Interviewer: The site on this PemK/MazF family toxin mixes positively charged side chains with hydrophobic ones and exposed loop backbone. How does a 90-residue minibinder satisfy all three?

The target sequence: MIRNGFYIIKDSFFSDMPDPYLKGNKKQNRPHYYCFEDSNYNGIYGMIPLSSRIDKYKKIVSKRTGKGRTCDIIHIVKLDDNHESAFLIQDMFPISEKYIEREYTIAGNHLRLTSEHAAKEIEQKARKVLGMLKRGIKFTPTQPDIQKIYERLQQDLPATHL

The starting binder: DDEESEEVISGLLSYLSKKQQKVIRKLIKALMKAKDSDEALKEIEKIAKFLAKNTSRSGAGYFGYFLYLNFDDDTSNVDRFMDLYDKYKQ

Backbone model:
């Protein structure tokens, strides 16, 4: 997988991980952002869902930045002329390559976040948020249980039989 | 702010009895009045011990986010709280 790229996730991921807070591919071709491979688990990747509901998430970000604080749980970036996307870092989850259906493409080209500055900021926030999620921190009442996802993904890795 | 912090505290309180809610409110009040990092850490440890005795890790996770929101550090207070919670949970 190529870092900072967008991918389409197989429907089987959402059926294998029956978490009420993991939203499935309700609309075909919903892209997810790949930010990094987990340093503790070879073959497990951090994925960030996107939202086009910019007005909602701008209010949350502005509340935090209006107090002189960074907003680690949401990052808003313009991907092209005047089009913004909200990276919902608070809702990030682990995935394995088994569940990646394909690269998300526009005009045959794999879509990537090309701003190195934005990609670095998102990665720094995502590593911080993932660390807290692994510790059991609750950022929202509707947060997926990433520990159960990690446990299920590890069952799919080649087992060492004892 | 106070509004977001109240939502997070409400989440924590839903894991606790009314008697336990009174105790945790007093402990959080003492934490918010701490004058330096040493005083704050002592109060964080008291809260970790209390929550380990009285709620699950899921309930404690709301207080971890309260710490993040109110102390704006690089997660060091969050990590320390969760370590203390896990220590006392054993």
């Amino acid at each position: 997988m190529i870092r900072n790229g967008f991918y389409i996730i197989k429907d089987s991921f959402f059926s294998d991980m029956p978490d009420p807070y993991l939203k499935g591919n309700k609309k075909q071709n919903r892209p997810h952002y790949y930010c990094f491979e987990d340093s503790n688990y070879n073959g497990i990747y951090g994925m960030i869902p996107l939202s086009s509901r910019i007005d909602k998430y701008k209010k949350i970000v502005s509340k935090r930045t209006g107090k002189g604080r960074t907003c680690d749980i949401i990052h808003i970036v313009k991907l092209d002329d005047n089009h913004e996307s909200a990276f919902l870092i608070q809702d990030m989850f682990p995935i394995s390559e088994k569940y990646i259906e394909r690269e998300y493409t526009i005009a045959g080209n794999h879509l990537r976040l090309t701003s190195e500055h934005a990609a670095k900021e998102i990665e720094q926030k995502a590593r911080k948020v993932l660390g807290m999620l692994k510790r059991g921190i609750k950022f929202t009442p509707t947060q997926p249980d990433i520990q159960k996802i990690y446990e299920r993904l590890q069952q799919d890795l080649p087992a060492t039989h004892l | 702010d106070d509004e977001e912090s109240e939502e997070v505290i409400s989440g924590l309180l839903s894991y606790l009895s009314k008697k336990q809610q009174k105790v945790i409110r007093k402990l959080i009040k003492a934490l918010m009045k701490a004058k330096d990092s040493d005083e704050a850490l002592k109060e964080i440890e008291k809260i970790a011990k209390f929550l380990a005795k009285n709620t699950s890790r899921s309930g404690a996770g709301y207080f971890g986010y309260f710490l993040y929101l109110n102390f704006d550090d690089d997660t060091s207070n969050v990590d320390r709280f969760m370590d203390l919670y896990d220590k006392y949970k054993q």

Designer: It starts with its fourth helix along the target's Arg135 to Phe139 loop, assisted by its fifth. Every structure and binding outcome here is computed, not measured. Each design is compared with the best so far, the reference.

Interviewer: What does changing binder Arg57 to Met do?

Designer: Computed binding goes down. Arg57, in helix 4, hydrogen-bonds to the backbone of target Arg135. Methionine's side chain cannot donate that bond, which may be why no reliable pose emerges.

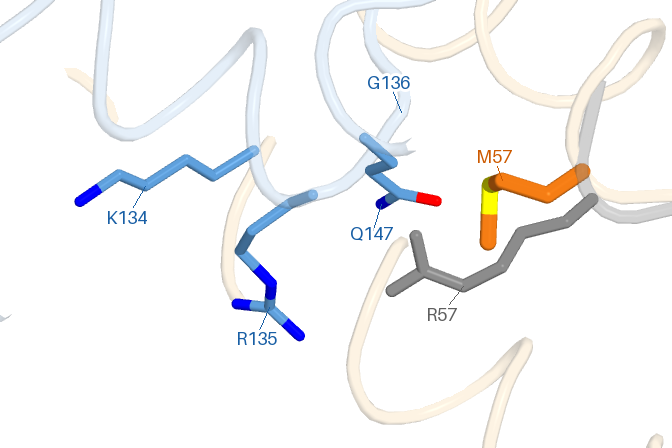
Arg57 to Met near target Arg135 and Gly136, with the old side chain gray, the new orange and target residues blue. The close-ups each come from a single predicted structure, whose polar contacts are dashed; the discussion ignores those that don't recur across predictions.

Interviewer: And Glu4 to Asp?

Designer: That is expected to enhance affinity, and becomes the reference. In the binder's opening loop, Glu4 grazes target Arg64, while the shorter Asp makes no lasting contact. Binder Leu69 also loses its backbone hydrogen bond to target Arg69, so the contacts don't explain the gain.

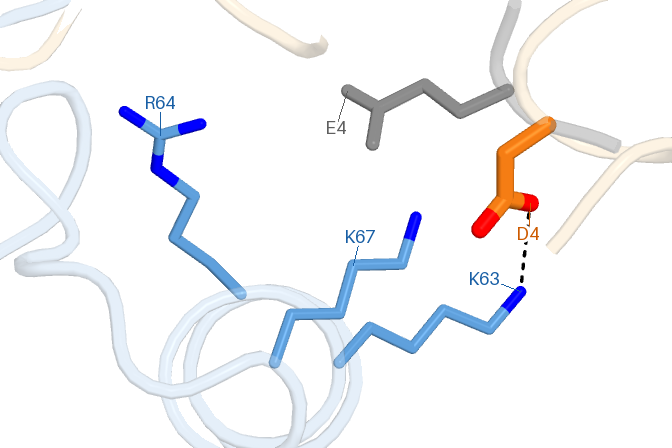
Glu4 to Asp, with target Lys63, Arg64 and Lys67.

Interviewer: How about Gly64 to Trp?

Designer: It is far less likely to bind, by the model. This helix 4 glycine just brushes target Ile137, and with tryptophan the pose becomes uncertain. The double ring may be too large here.

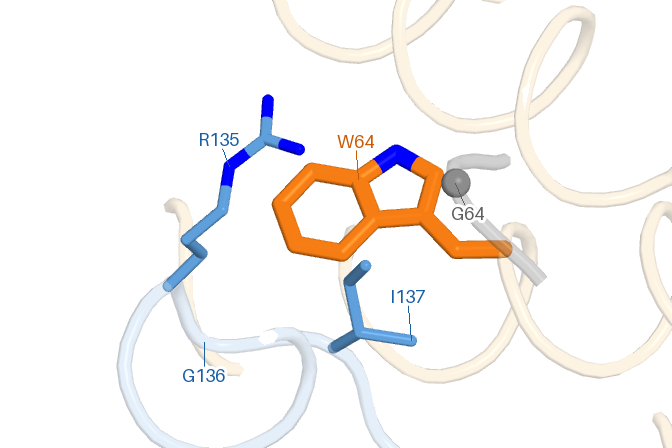
Gly64 to Trp, with target Arg135, Gly136 and Ile137.

Interviewer: Tyr65 to Gly?

Designer: Computed binding rises sharply, making this the reference. Tyr65, in helix 4, lies against target Ile137, Lys138 and Phe139; glycine only skims the first two. But binder Val8 and Tyr68 now reach Phe139, and Leu69 regains its backbone bond. Removing the ring probably lets its neighbours settle closer.

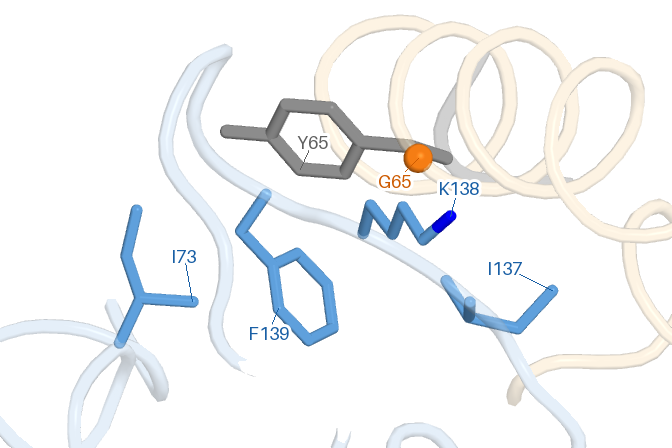
Tyr65 to Gly, with target Ile137, Lys138 and Phe139.

Interviewer: What about Tyr68 to Leu with Asp74 to Ser?

Designer: Together they are expected to reduce affinity greatly, and the model finds no dependable pose. Tyr68, in helix 4, hydrogen-bonds to target Asp72 and nestles against Lys128, Met132 and Phe139. Binder Asp74, in the following loop, hardly meets Lys128. Losing tyrosine's ring and hydroxyl seems the likelier cause, but neither change is isolated.

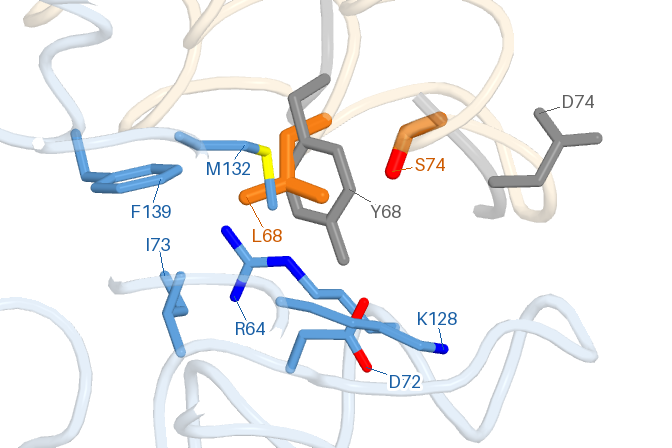
Tyr68 to Leu and Asp74 to Ser, with target Asp72, Lys128, Met132 and Phe139.

Interviewer: Asn70 to Val?

Designer: Computed binding holds level, so the reference stays. Either residue at this helix 4 position bonds to target Arg69 through its backbone, needing no particular side chain. Elsewhere, gains and losses may cancel: binder Asp86 gains a salt bridge to target Arg135, while binder Asp73 loses one to target Arg64.

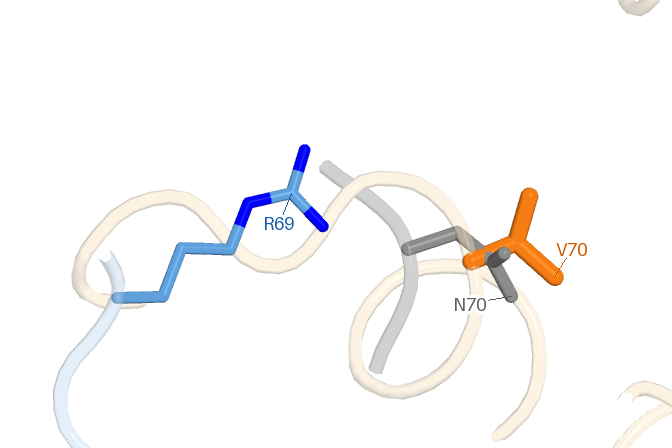
Asn70 to Val, with target Arg69.

Interviewer: And Gly65 to Lys?

Designer: Computed binding drops steeply. Lysine touches target Phe139 and hydrogen-bonds to its backbone, but the pose shifts, separating binder Val8 from Phe139 and binder Glu7 from target Pro141. Like tyrosine, it appears to occupy room the interface needs.

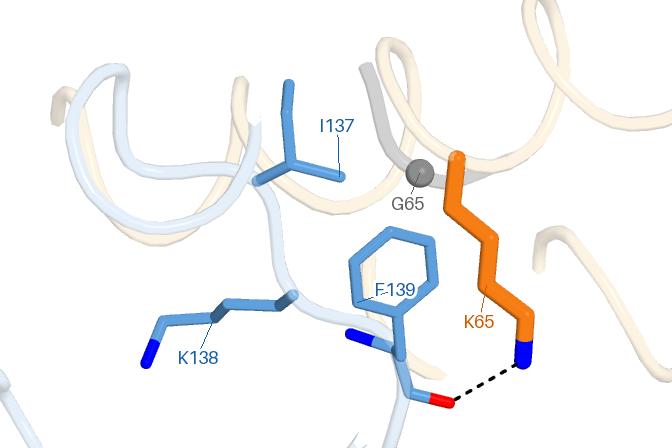
Gly65 to Lys, with target Ile137, Lys138 and Phe139.

Interviewer: What happens with Val8 to Gln plus Leu69 to Trp?

Designer: Expected affinity is about unchanged. In helix 1, glutamine gives up valine's contact with target Phe139. In helix 4, tryptophan replaces leucine's backbone bonds to target Arg64 and Arg69 with packing against Ile60, Arg64 and Ile73. It looks like an even trade, and neither change is kept.

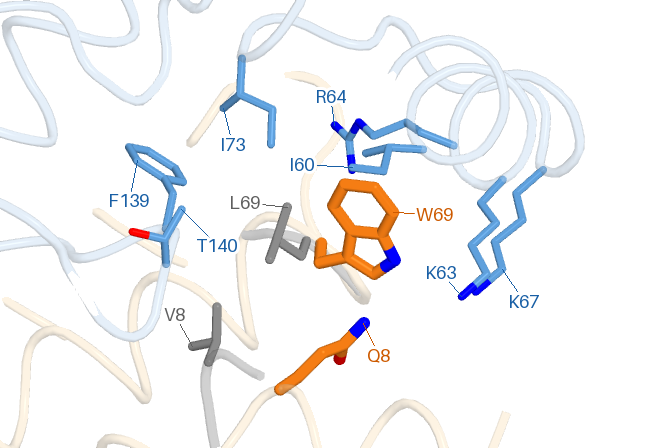
Val8 to Gln and Leu69 to Trp, with target Ile60, Arg64, Ile73 and Phe139.

Interviewer: Ser58 to Ala?

Designer: By the model, it is about as likely to bind. This helix 4 serine lightly touches target Lys138, and alanine bonds to it through the backbone, so the hydroxyl seems dispensable here. The reference keeps serine.

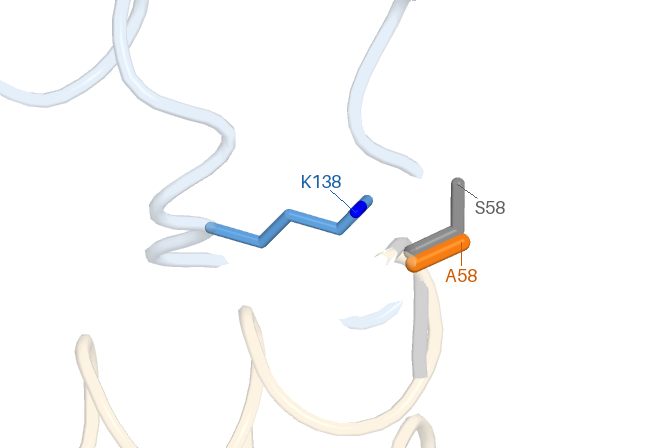
Ser58 to Ala, with target Lys138.

Interviewer: Glu7 to Thr with Gly64 to Phe?

Designer: Computed binding goes up, and both enter the reference. Loop residue Thr7 has less contact with target Pro141 than glutamate does, while Phe64 rests against target Ile137. Binder Ser58 gains a hydrogen bond to target Lys138, and binder Leu69 reaches target Phe139. A single ring may fit where tryptophan's doesn't, though residue 65 is now smaller too, and neither change can take sole credit.

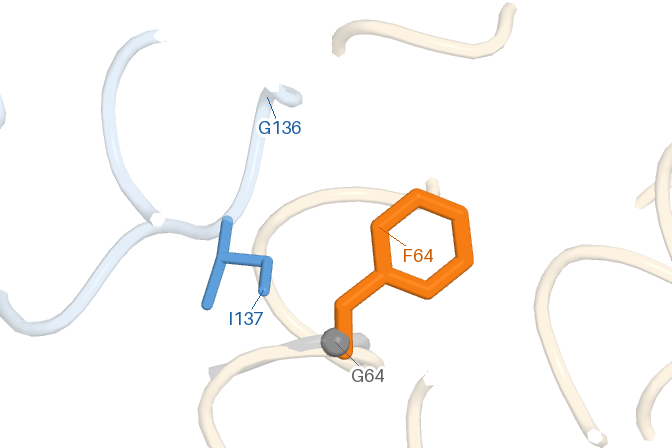
Gly64 to Phe, with target Gly136 and Ile137.

Interviewer: What does Gly61 to Tyr do?

Designer: The model makes binding much less likely and cannot place the binder with confidence. Gly61, in helix 4, forms a backbone-to-backbone hydrogen bond with target Lys138. Such a close approach probably leaves no space for a ring.

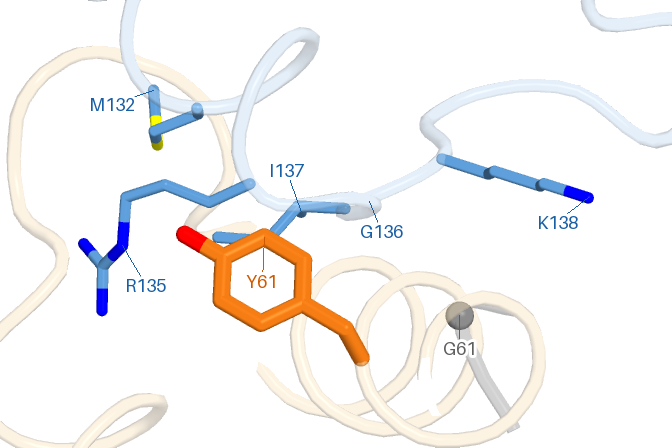
Gly61 to Tyr laid onto the earlier design's pose, with target Ile137 and Lys138.

Interviewer: And Asn70 to Val on this reference?

Designer: Again, computed binding hardly moves. Asparagine now only brushes target Lys67 and Arg69. Valine makes a backbone bond to Arg69, apparently too little to matter, and isn't kept.

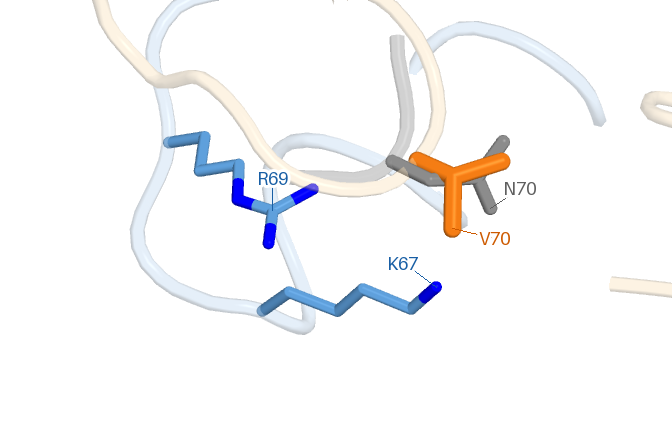
Asn70 to Val, with target Lys67 and Arg69.

Interviewer: Gly11 to Asn with Val23 to Thr?

Designer: The pair is expected to reduce affinity. In helix 1, Gly11 skims target Pro141, whereas asparagine presses against it and hydrogen-bonds to its backbone. Binder residue 23, in helix 2, makes no stable target contact either way. This design alone cannot assign the loss.

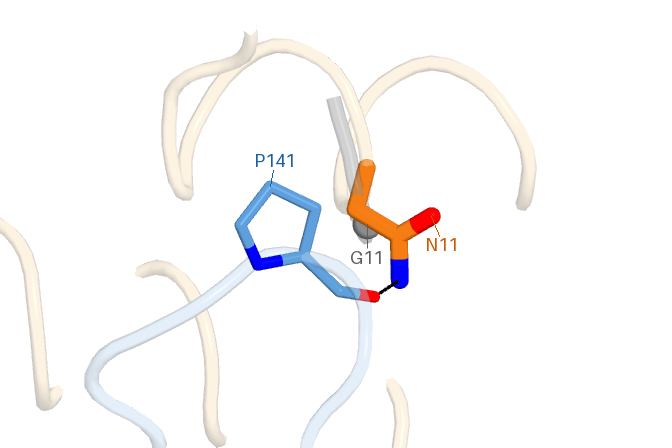
Gly11 to Asn, with target Pro141.

Interviewer: Ser10 to Leu with Asn70 to Glu?

Designer: Expected affinity stays much the same, as does the reference. In helix 1, leucine only grazes target Pro141, like serine. Glu70 adds a salt bridge to target Lys67 and a backbone bond to Arg69, but charge pairs exposed to water often contribute little.

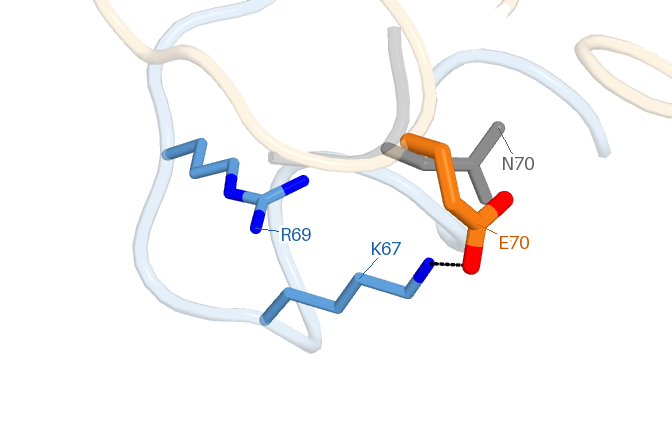
Asn70 to Glu, with target Lys67 and Arg69.

Interviewer: What about Gly11 to Asn alone?

Designer: Computed binding falls, so the loss doesn't require Val23 to Thr. Asparagine makes the same new contacts with target Pro141. They don't explain the decline, though crowding is possible.

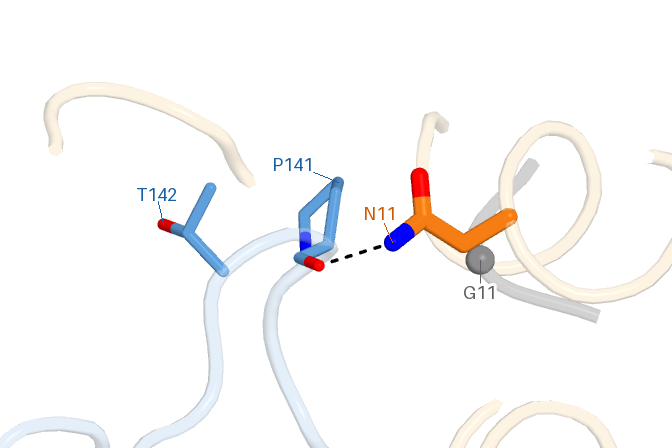
Gly11 to Asn, with target Pro141 and Thr142.

Interviewer: Asp4 to Ser with Glu6 to Tyr?

Designer: It is neither more nor less likely to bind, by the model, and isn't kept. In the opening loop, Ser4 meets target Ile60, replacing aspartate's faint contacts with Lys56 and Pro141. Residue 6 has no persistent contact either way, and binder Tyr68 leaves target Lys128. These small exchanges may balance.

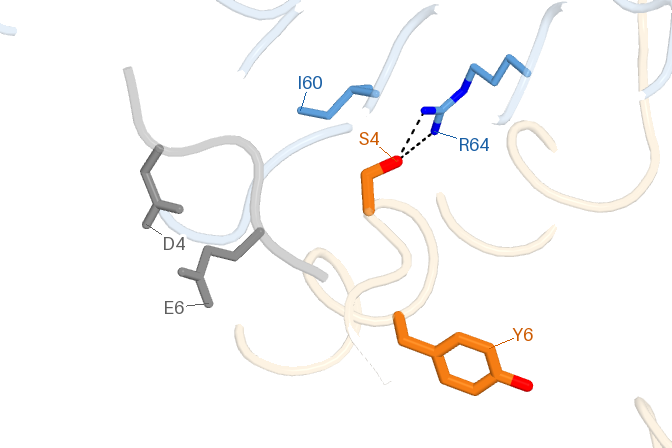
Asp4 to Ser and Glu6 to Tyr, with the old binder laid onto the new pose near target Ile60 and Arg64.

Interviewer: Which design is best overall?

Designer: The one carrying Glu4 to Asp, Glu7 to Thr, Gly64 to Phe and Tyr65 to Gly. Its computed binding is far above the start's, with a confidently predicted interface.

Its sequence: DDEDSETVISGLLSYLSKKQQKVIRKLIKALMKAKDSDEALKEIEKIAKFLAKNTSRSGAGYFFGFLYLNFDDDTSNVDRFMDLYDKYKQ

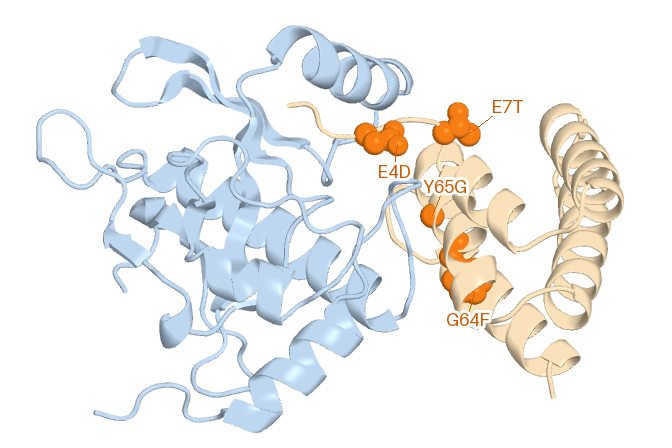
The final complex, target pale blue and binder pale orange, with side chains that differ from the start as orange spheres.

Interviewer: So what does this target want?

Designer: The predictions favor a helix lying close along the target's Arg135 to Phe139 loop, with glycine at binder positions 61 and 65, and at 11 beside target Pro141. Around that, they favor hydrophobic contacts: binder Phe64, Val78 and Met82 against target Ile137, and binder Val8, Tyr68 and Leu69 against target Phe139. Polar anchors come from binder Arg57 and Asp79 to target Arg135, and binder Tyr68 to target Asp72. Binder position 70 tolerates varied side chains.

They argue against bulk at 61 or 65, tryptophan at 64, asparagine at 11, and giving up Arg57 or, probably, Tyr68. In these models, room for a close fit can matter more than an extra hydrogen bond.